The target is the anti-sigma factor antagonist.

Target sequence: MRQGHRADHLTLTRSAADPGPPPVVRETGDSVVVELDGEIDILALQRMTPLLDTVAAGPYRVVAVDLTATTFLDCSGLTLLVRASRRTRARGARTTVVCRHPLTLRIIDVAGLTETLTPVPTLHEALR

Starting minibinder sequence: SREEYEELDRWLDEKVKQAFDHLLAGDLKKLGKILEEYKERMDKLSDEQIEEFSRMLREYDRIFRSFERVWKFNVEKRKRDGGEGAENQ

The predicted pose of the binder on its target:
């Protein structure tokens, strides 16, 4: 292993302990929007699990998860979104993801999650 | 070279897909194996390859750091939740 540059990558990111702002949940028509904001660490994602479980089980035609204000949603966050999508599909509804972050979209693509998460660039498209 | 770039990119893409599948299945042992394979492959890169592929490698480094954080968190959680001897770690 070459020394040096891996440690630099670790020190370039925000502290994983910094809890981001809480998600905002708002109903719109027969749908619901969950807005995430800022940098979301693993602990914040775990605390969101009951919220996502509740929203996914709700009576909504569309559960839209809006990542527009996040800096990056990593693999742990995408796992929680897959859980939500499986639950909405089980009741005949759908989950969509509003996302324009190139790295997040690349993870969705290479992991084969495009059908599961249906990423779109705007909230308008998500709520159709 | 272009061939080396494309081969490494495909290999890394496949490891990301495998890692995600294992994470979704809750298989921390297999996820840990993928993380080891990634580190071993990165260790074999020459300084010239690291410079040439730097943008691609930075992107995958962020992705694999994410998997590593989740893996570590879940391994520690299993130790605490399982009490003594659950994984015999």
């Amino acid at each position: 292993m070459r020394q040096g540059h891996r440690a630099d990558h670790l020190t370039l990111t925000r502290s994983a302990a910094d809890p981001g702002p809480p998600p905002v949940v708002r109903e719109t028509g027969d749908s619901v929007v969950v807005e995430l904001d800022g940098e979301i660490d693993i602990l914040a994602l775990q605390r969101m699990t009951p919220l996502l479980d509740t929203v996914a089980a709700g009576p909504y035609r569309v559960v839209a998860v809006d990542l527009t204000a996040t800096t990056f949603l990593d693999c742990s966050g995408l796992t929680l979104l897959v859980r939500a999508s499986r639950r909405t599909r089980a009741r005949g509804a759908r989950t969509t993801v509003v996302c324009r972050h190139p790295l997040t979209l690349r993870i969705i693509d290479v992991a084969g999650l495009t059908e599961t998460l249906t990423p779109v660039p705007t909230l308008h498209e998500a709520l159709r | 070279s272009r061939e080396e770039y494309e081969e490494l990119d495909r290999w890394l893409d496949e490891k990301v897909k495998q890692a995600f599948d294992h994470l979704l299945a809750g298989d921390l042992k297999k996820l840990g194996k993928i993380l080891e394979e990634y580190k071993e492959r990165m260790d074999k890169l020459s300084d010239e390859q690291i410079e040439e592929f730097s943008r691609m490698l930075r992107e995958y480094d962020r992705i694999f750091r994410s998997f590593e954080r989740v893996w570590k968190f879940n391994v520690e959680k299993r130790k605490r939740d399982g009490g003594e001897g659950a994984e015999n770690q």

All structures and outcomes described here are computed predictions, and none has been measured in an experiment.

## E59F

Binder Glu59, on helix 3, only grazes target Leu103 and Arg106. What happens when E59F puts an aromatic ring there?

Predicted binding is greatly improved, and this design becomes the current lead. Phe59 packs against target Leu103, Arg106, Ile107 and Val110. This largely nonpolar helical patch probably suits a broad hydrophobic ring better than a carboxylate.

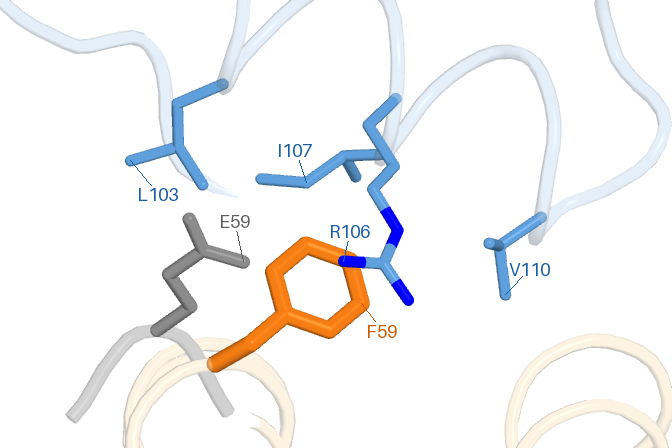
E59F, with the old side chain in gray, the new one in orange, and target Leu103, Arg106, Ile107 and Val110 in blue. In every panel, a dashed line is a polar contact in that particular model; some don't hold up in repeat predictions, and the text doesn't count them.

## S66V

Binder Ser66, on helix 3, touches target Cys75 and hydrogen-bonds to its backbone. How does S66V fare?

Predicted binding is sharply reduced. The model finds no reliable placement for the binder, so new contacts are unknown. Valine lacks the hydroxyl, and its branched side chain may crowd a tight spot.

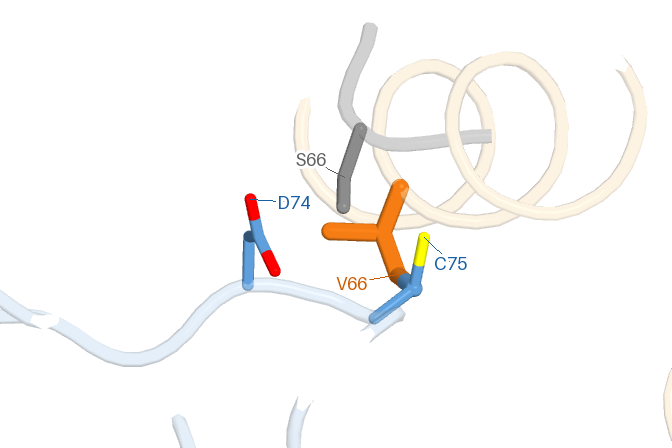
S66V beside target Asp74 and Cys75.

## F59L

The binder's Phe59 covers target Leu103, Arg106, Ile107 and Val110. What follows if F59L swaps one hydrophobic side chain for another?

Predicted binding is reduced. Leu59 retains only target Arg106, suggesting that the ring's reach and shape matter beyond hydrophobicity alone.

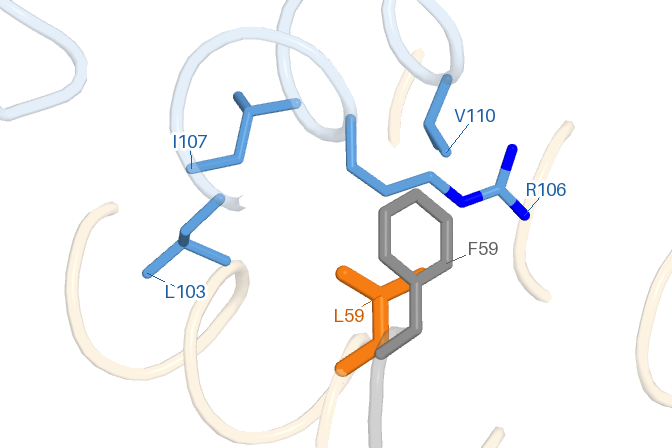
F59L with target Leu103, Arg106, Ile107 and Val110.

## K17L

On helix 1, binder Lys17 rests against target Ala111. What does K17L do?

It greatly reduces predicted binding. Leu17 still rests against Ala111, so the contacts do not explain the drop. Lysine's charge or flexibility may matter.

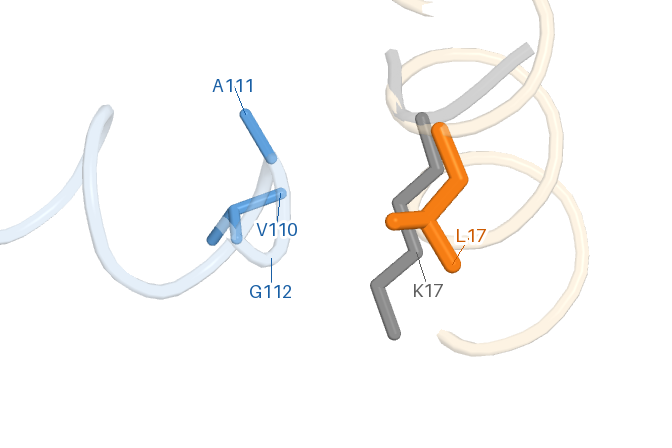
K17L near target Val110, Ala111 and Gly112.

## L24A and F73L

Binder Leu24, on helix 1, meets target Thr79 and Val82, while binder Phe73, on helix 3, meets target Ile42, Leu43 and Gln46. What if L24A and F73L shrink both?

Predicted binding is much reduced, and no dependable bound arrangement emerges. Lost hydrophobic surface is a plausible cause, though the blame cannot be divided between the edits.

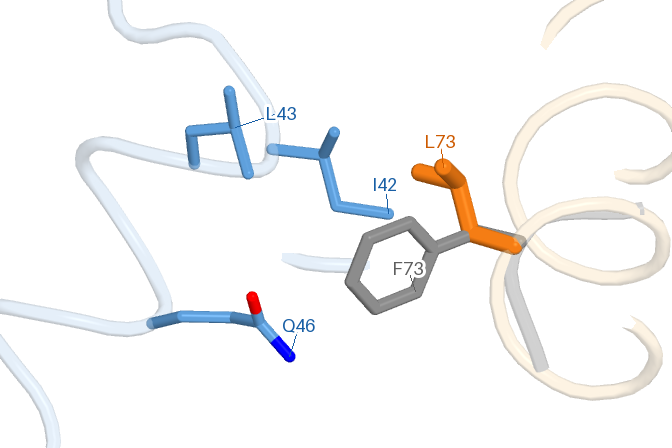
F73L, overlaid on the earlier design's pose, with target Ile42, Leu43 and Gln46.

## D13S

In the current lead, binder Asp13 on helix 1 just brushes target Val110. Where does D13S take the design?

Predicted binding improves by a wide margin, and the current lead now carries E59F and D13S. Ser13 also just brushes Val110, while binder Val70 regains a contact with target Ile42 that lapsed with E59F. Asp13's starting salt bridge to target Arg106 is already absent before this edit, so a small neutral residue may remove a charge that no longer pays its way.

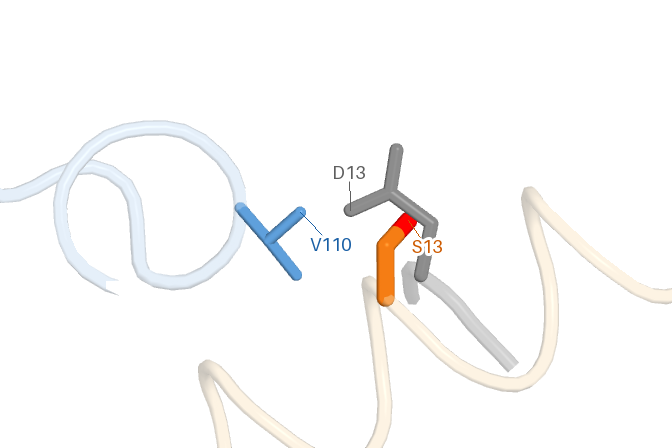
D13S beside target Val110.

## V70A

Binder Val70, on helix 3, lies against target Ile42 and Ser76. What comes of trimming it with V70A?

Predicted binding is essentially unchanged, and the current lead keeps valine. Ala70 only skims those two residues, and binder Leu23 loses target Thr79. These contacts seem to contribute little.

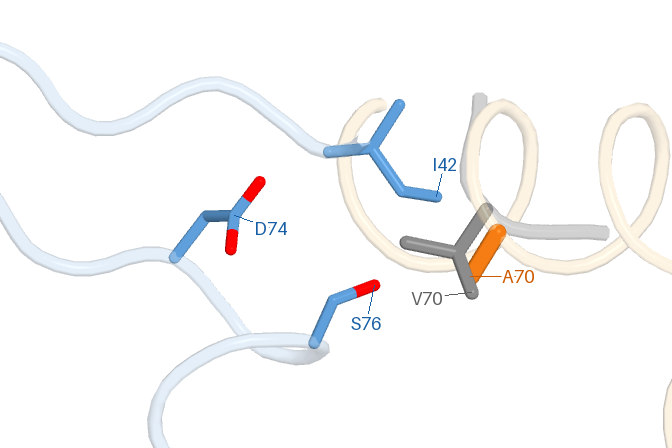
V70A with target Ile42, Asp74 and Ser76.

## S13Y

Binder Ser13 makes only glancing contact with target Val110. How does the much larger side chain of S13Y perform?

Predicted binding is strongly reduced. Tyr13 does pack against Val110, but binder Lys17 loses target Ala111. The ring may gain its contact by disturbing its neighbours.

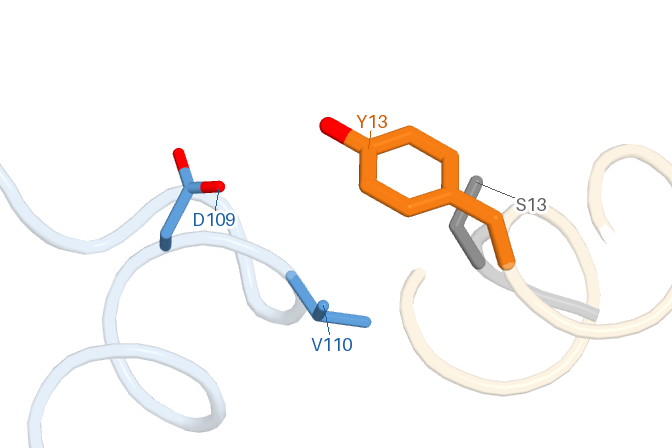
S13Y near target Asp109 and Val110.

## F59D and V70T

Binder Phe59 spans target Leu103, Arg106, Ile107 and Val110, and binder Val70 touches target Ile42 and Ser76. What happens when F59D and V70T make both positions polar?

The pair reduces predicted binding. Asp59 keeps only Leu103, while Thr70 touches and hydrogen-bonds to Ser76. Elsewhere, binder Tyr60 hydrogen-bonds to target Arg106, binder Ile63 reaches target Leu103, and binder Val16 loses target Ala111. The gains probably fall short of replacing the lost nonpolar packing.

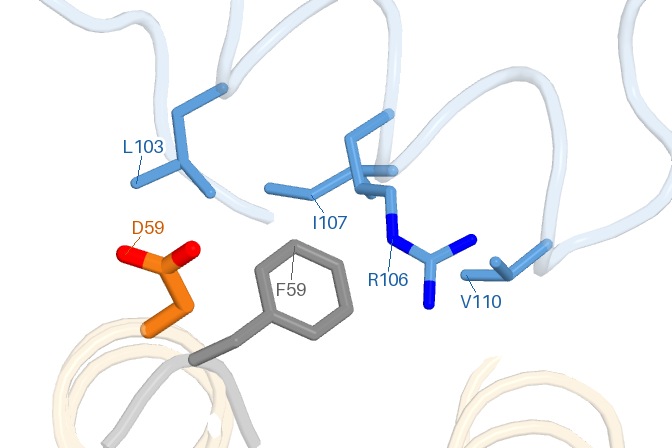
F59D with target Leu103, Arg106, Ile107 and Val110.

## F67M

Binder Phe67, on helix 3, sits against target Cys75. Does F67M make a difference?

Predicted binding is about unchanged, so Phe67 stays. Met67 makes the same contact, suggesting that a flexible hydrophobic chain can stand in for this ring.

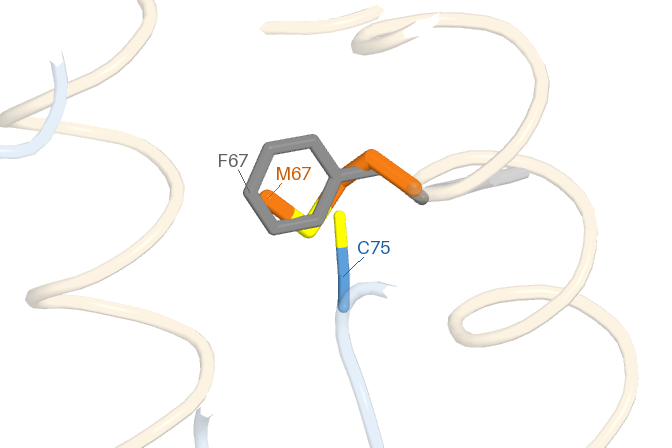
F67M beside target Cys75.

## L24A and F59L

Binder Leu24 contacts target Thr79 and Val82, and binder Phe59 covers the target patch from Leu103 to Val110. How do L24A and F59L behave together?

Predicted binding is greatly reduced. Ala24 scarcely reaches Thr79, and Leu59 holds only target Arg106. F59L alone costs less on an earlier lead, which hints that Leu24 contributes too.

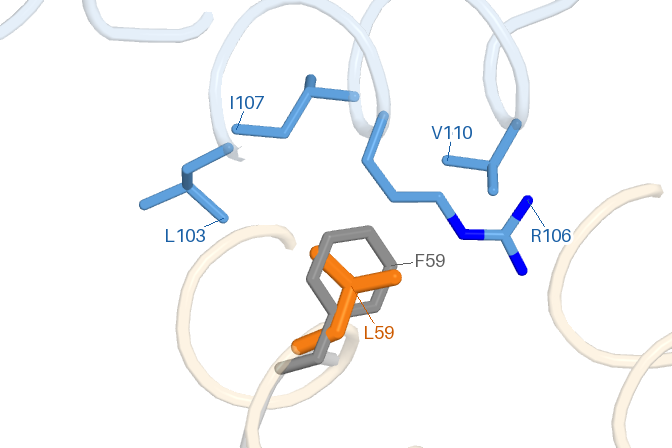
F59L, from the paired edits, with target Leu103, Arg106, Ile107 and Val110.

## F59E

With Ser13 in place, binder Phe59 still contacts target Leu103, Arg106, Ile107 and Val110. What if F59E restores the starting residue?

The result is a large reduction in predicted binding. Glu59 merely grazes Arg106, and binder Leu23 loses target Thr79. An opposite charge near that arginine appears to be a poor substitute for covering the patch.

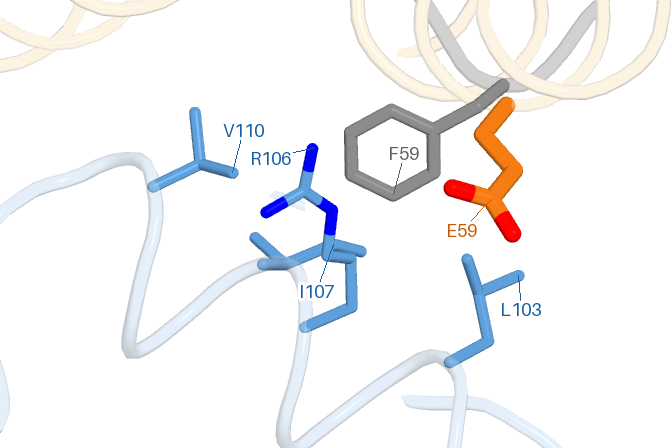
F59E with target Leu103, Arg106, Ile107 and Val110.

## F20M and S66G

Binder Phe20, on helix 1, nestles against target Cys75, Leu78, Ala111 and Leu113, while binder Ser66 hydrogen-bonds to the Cys75 backbone. What do F20M and S66G bring?

Predicted binding is improved, and both edits join the current lead. Met20 trades Cys75 for target Thr79 and keeps the other three contacts, while Gly66 lightly touches target Asp74 and Cys75. Binder Leu23 moves from Thr79 to Cys75, binder Val70 also reaches Cys75, and binder Arg69 forms a salt bridge with Asp74. Less bulk may let the helices settle around Cys75, but neither edit can be credited alone.

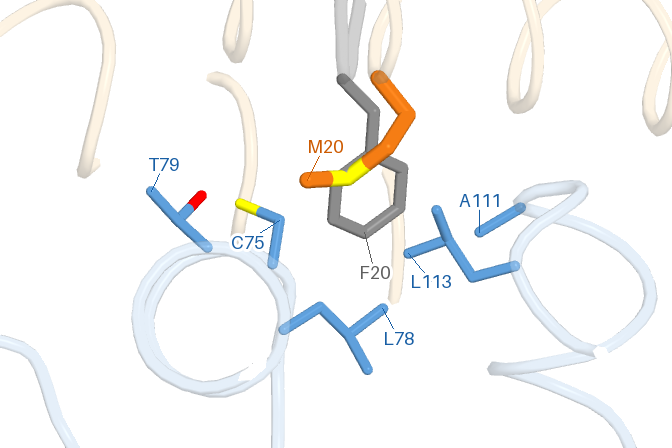
F20M among target Cys75, Leu78, Thr79, Ala111 and Leu113.

## F59A and R62F

On helix 3, binder Phe59 covers the target patch from Leu103 to Val110, and binder Arg62 leans on target Phe72. What happens when F59A and R62F move the ring one turn along?

Predicted binding is sharply reduced. Ala59 has no persistent contact, Phe62 touches target Phe72 and Leu103, and binder Met20 loses target Thr79. A ring at 62 apparently cannot replace one at 59, although R62F's own effect is unknown.

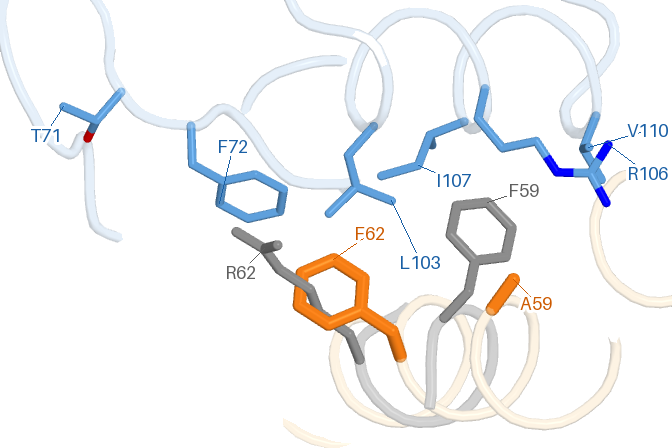
R62F and F59A with target Thr71, Phe72, Leu103, Arg106, Ile107 and Val110.

## S13T

Binder Ser13 lies just within reach of target Val110. What does one extra methyl group, from S13T, do?

It reduces predicted binding, even though Thr13 packs more fully against Val110. As with tyrosine, more contact comes with a poorer result, perhaps because room here is limited.

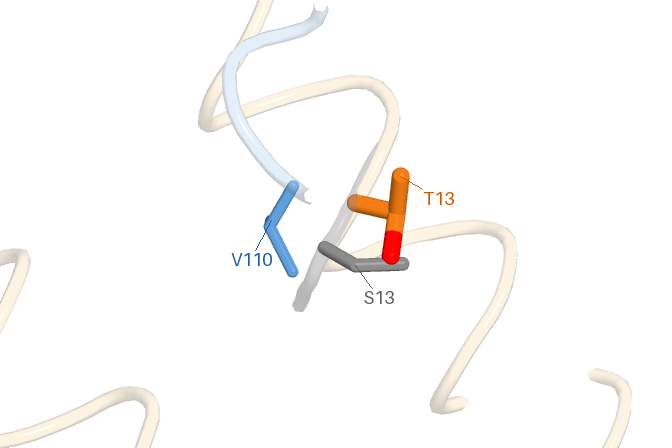
S13T beside target Val110.

## M20V

Binder Met20 reaches target Leu78, Thr79, Ala111 and Leu113. How does the shorter, branched side chain of M20V compare?

Predicted binding is reduced. Val20 keeps only Leu113. Binder Leu23 and Val70 lose target Cys75, while Leu23 picks up target Thr79 and binder Tyr60 picks up target Val110. Valine is probably too short to fill the site.

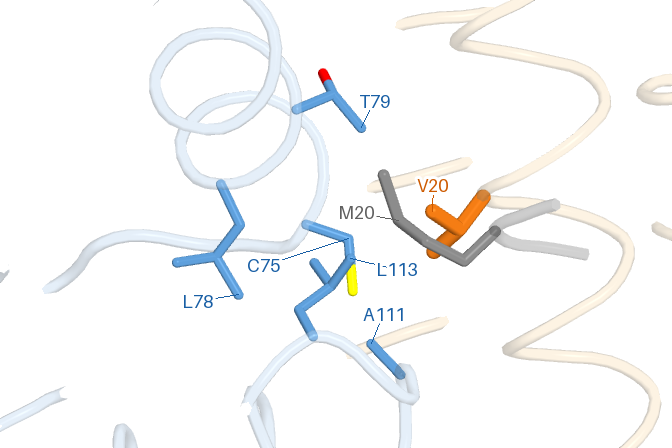
M20V among target Cys75, Leu78, Thr79, Ala111 and Leu113.

## K17L and F67Y

Binder Lys17 now rests on target Gly112, and binder Phe67 on target Cys75. What is the effect of combining K17L and F67Y?

Predicted binding is heavily reduced. Leu17 only skims target Val110, Ala111 and Gly112. Tyr67 keeps Cys75, but binder Leu23 and Val70 lose it, with Leu23 shifting to target Thr79. The earlier K17L result makes that edit a likely contributor, while tyrosine's share is unresolved.

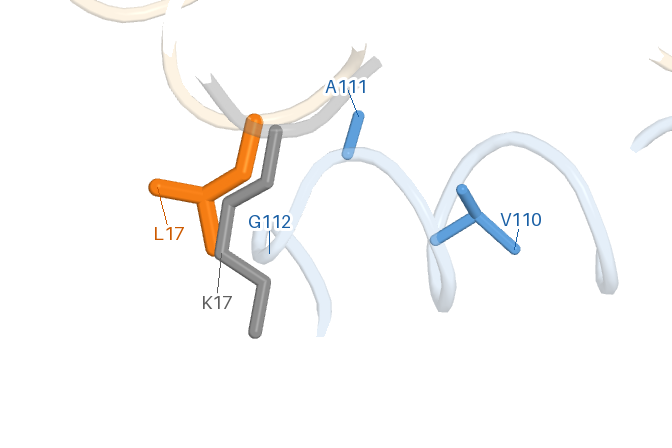
K17L, from the paired edits, with target Val110, Ala111 and Gly112.

## S13N

Binder Ser13 has only its light contact with target Val110. What if S13N offers an amide in place of the hydroxyl?

This edit reduces predicted binding. Asn13 touches Val110 just as lightly, and binder Lys17 gains a hydrogen bond to that residue's backbone. The contacts leave the loss unexplained, though it fits a preference for a very small residue.

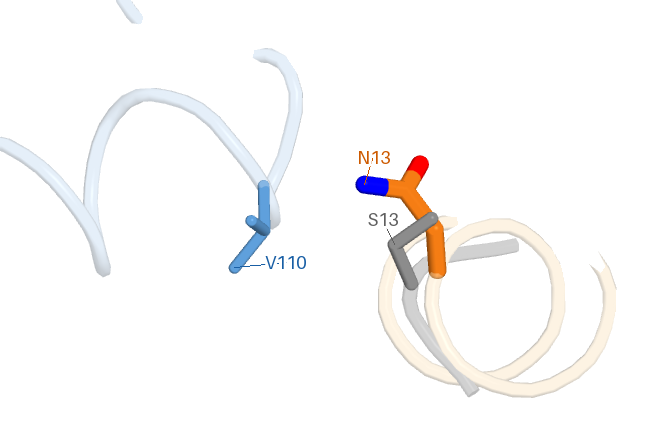
S13N beside target Val110.

## What the predictions favor

The best design overall carries D13S, F20M, E59F and S66G. Its predicted binding is greatly improved over the start, and its interface is modelled with confidence.

Final sequence: SREEYEELDRWLSEKVKQAMDHLLAGDLKKLGKILEEYKERMDKLSDEQIEEFSRMLRFYDRIFRGFERVWKFNVEKRKRDGGEGAENQ

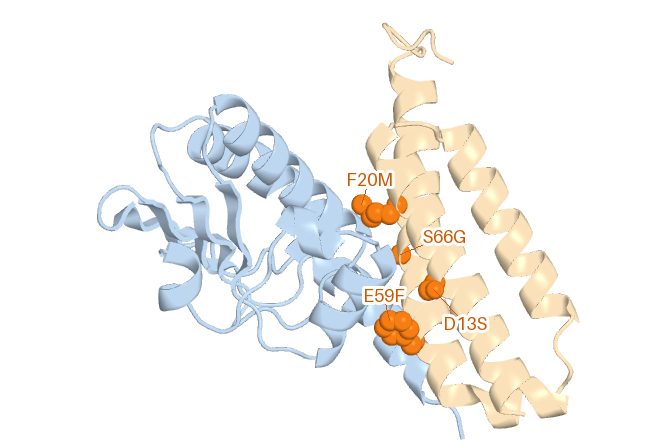
The final complex, with the target in pale blue, the binder in pale orange and side chains that differ from the start as orange spheres.

What, then, does this target want from a binder? The predictions most clearly favor a broad hydrophobic ring at binder position 59, covering target Leu103, Arg106, Ile107 and Val110. They also favor a long nonpolar side chain at 20, reaching target Leu78, Thr79, Ala111 and Leu113, with methionine there and glycine at 66 the best pairing tried. Binder position 13 does best with small, neutral serine, and 17 prefers lysine to leucine.

Binder Leu24 and Phe73 look worth keeping, though the evidence comes only from paired edits. Binder positions 67 and 70 seem more forgiving, accepting methionine and alanine respectively. On the binder, the predictions argue against smaller or acidic residues at 59, valine at 20 or 66, and residues larger than serine at 13, even when they add contact with the target.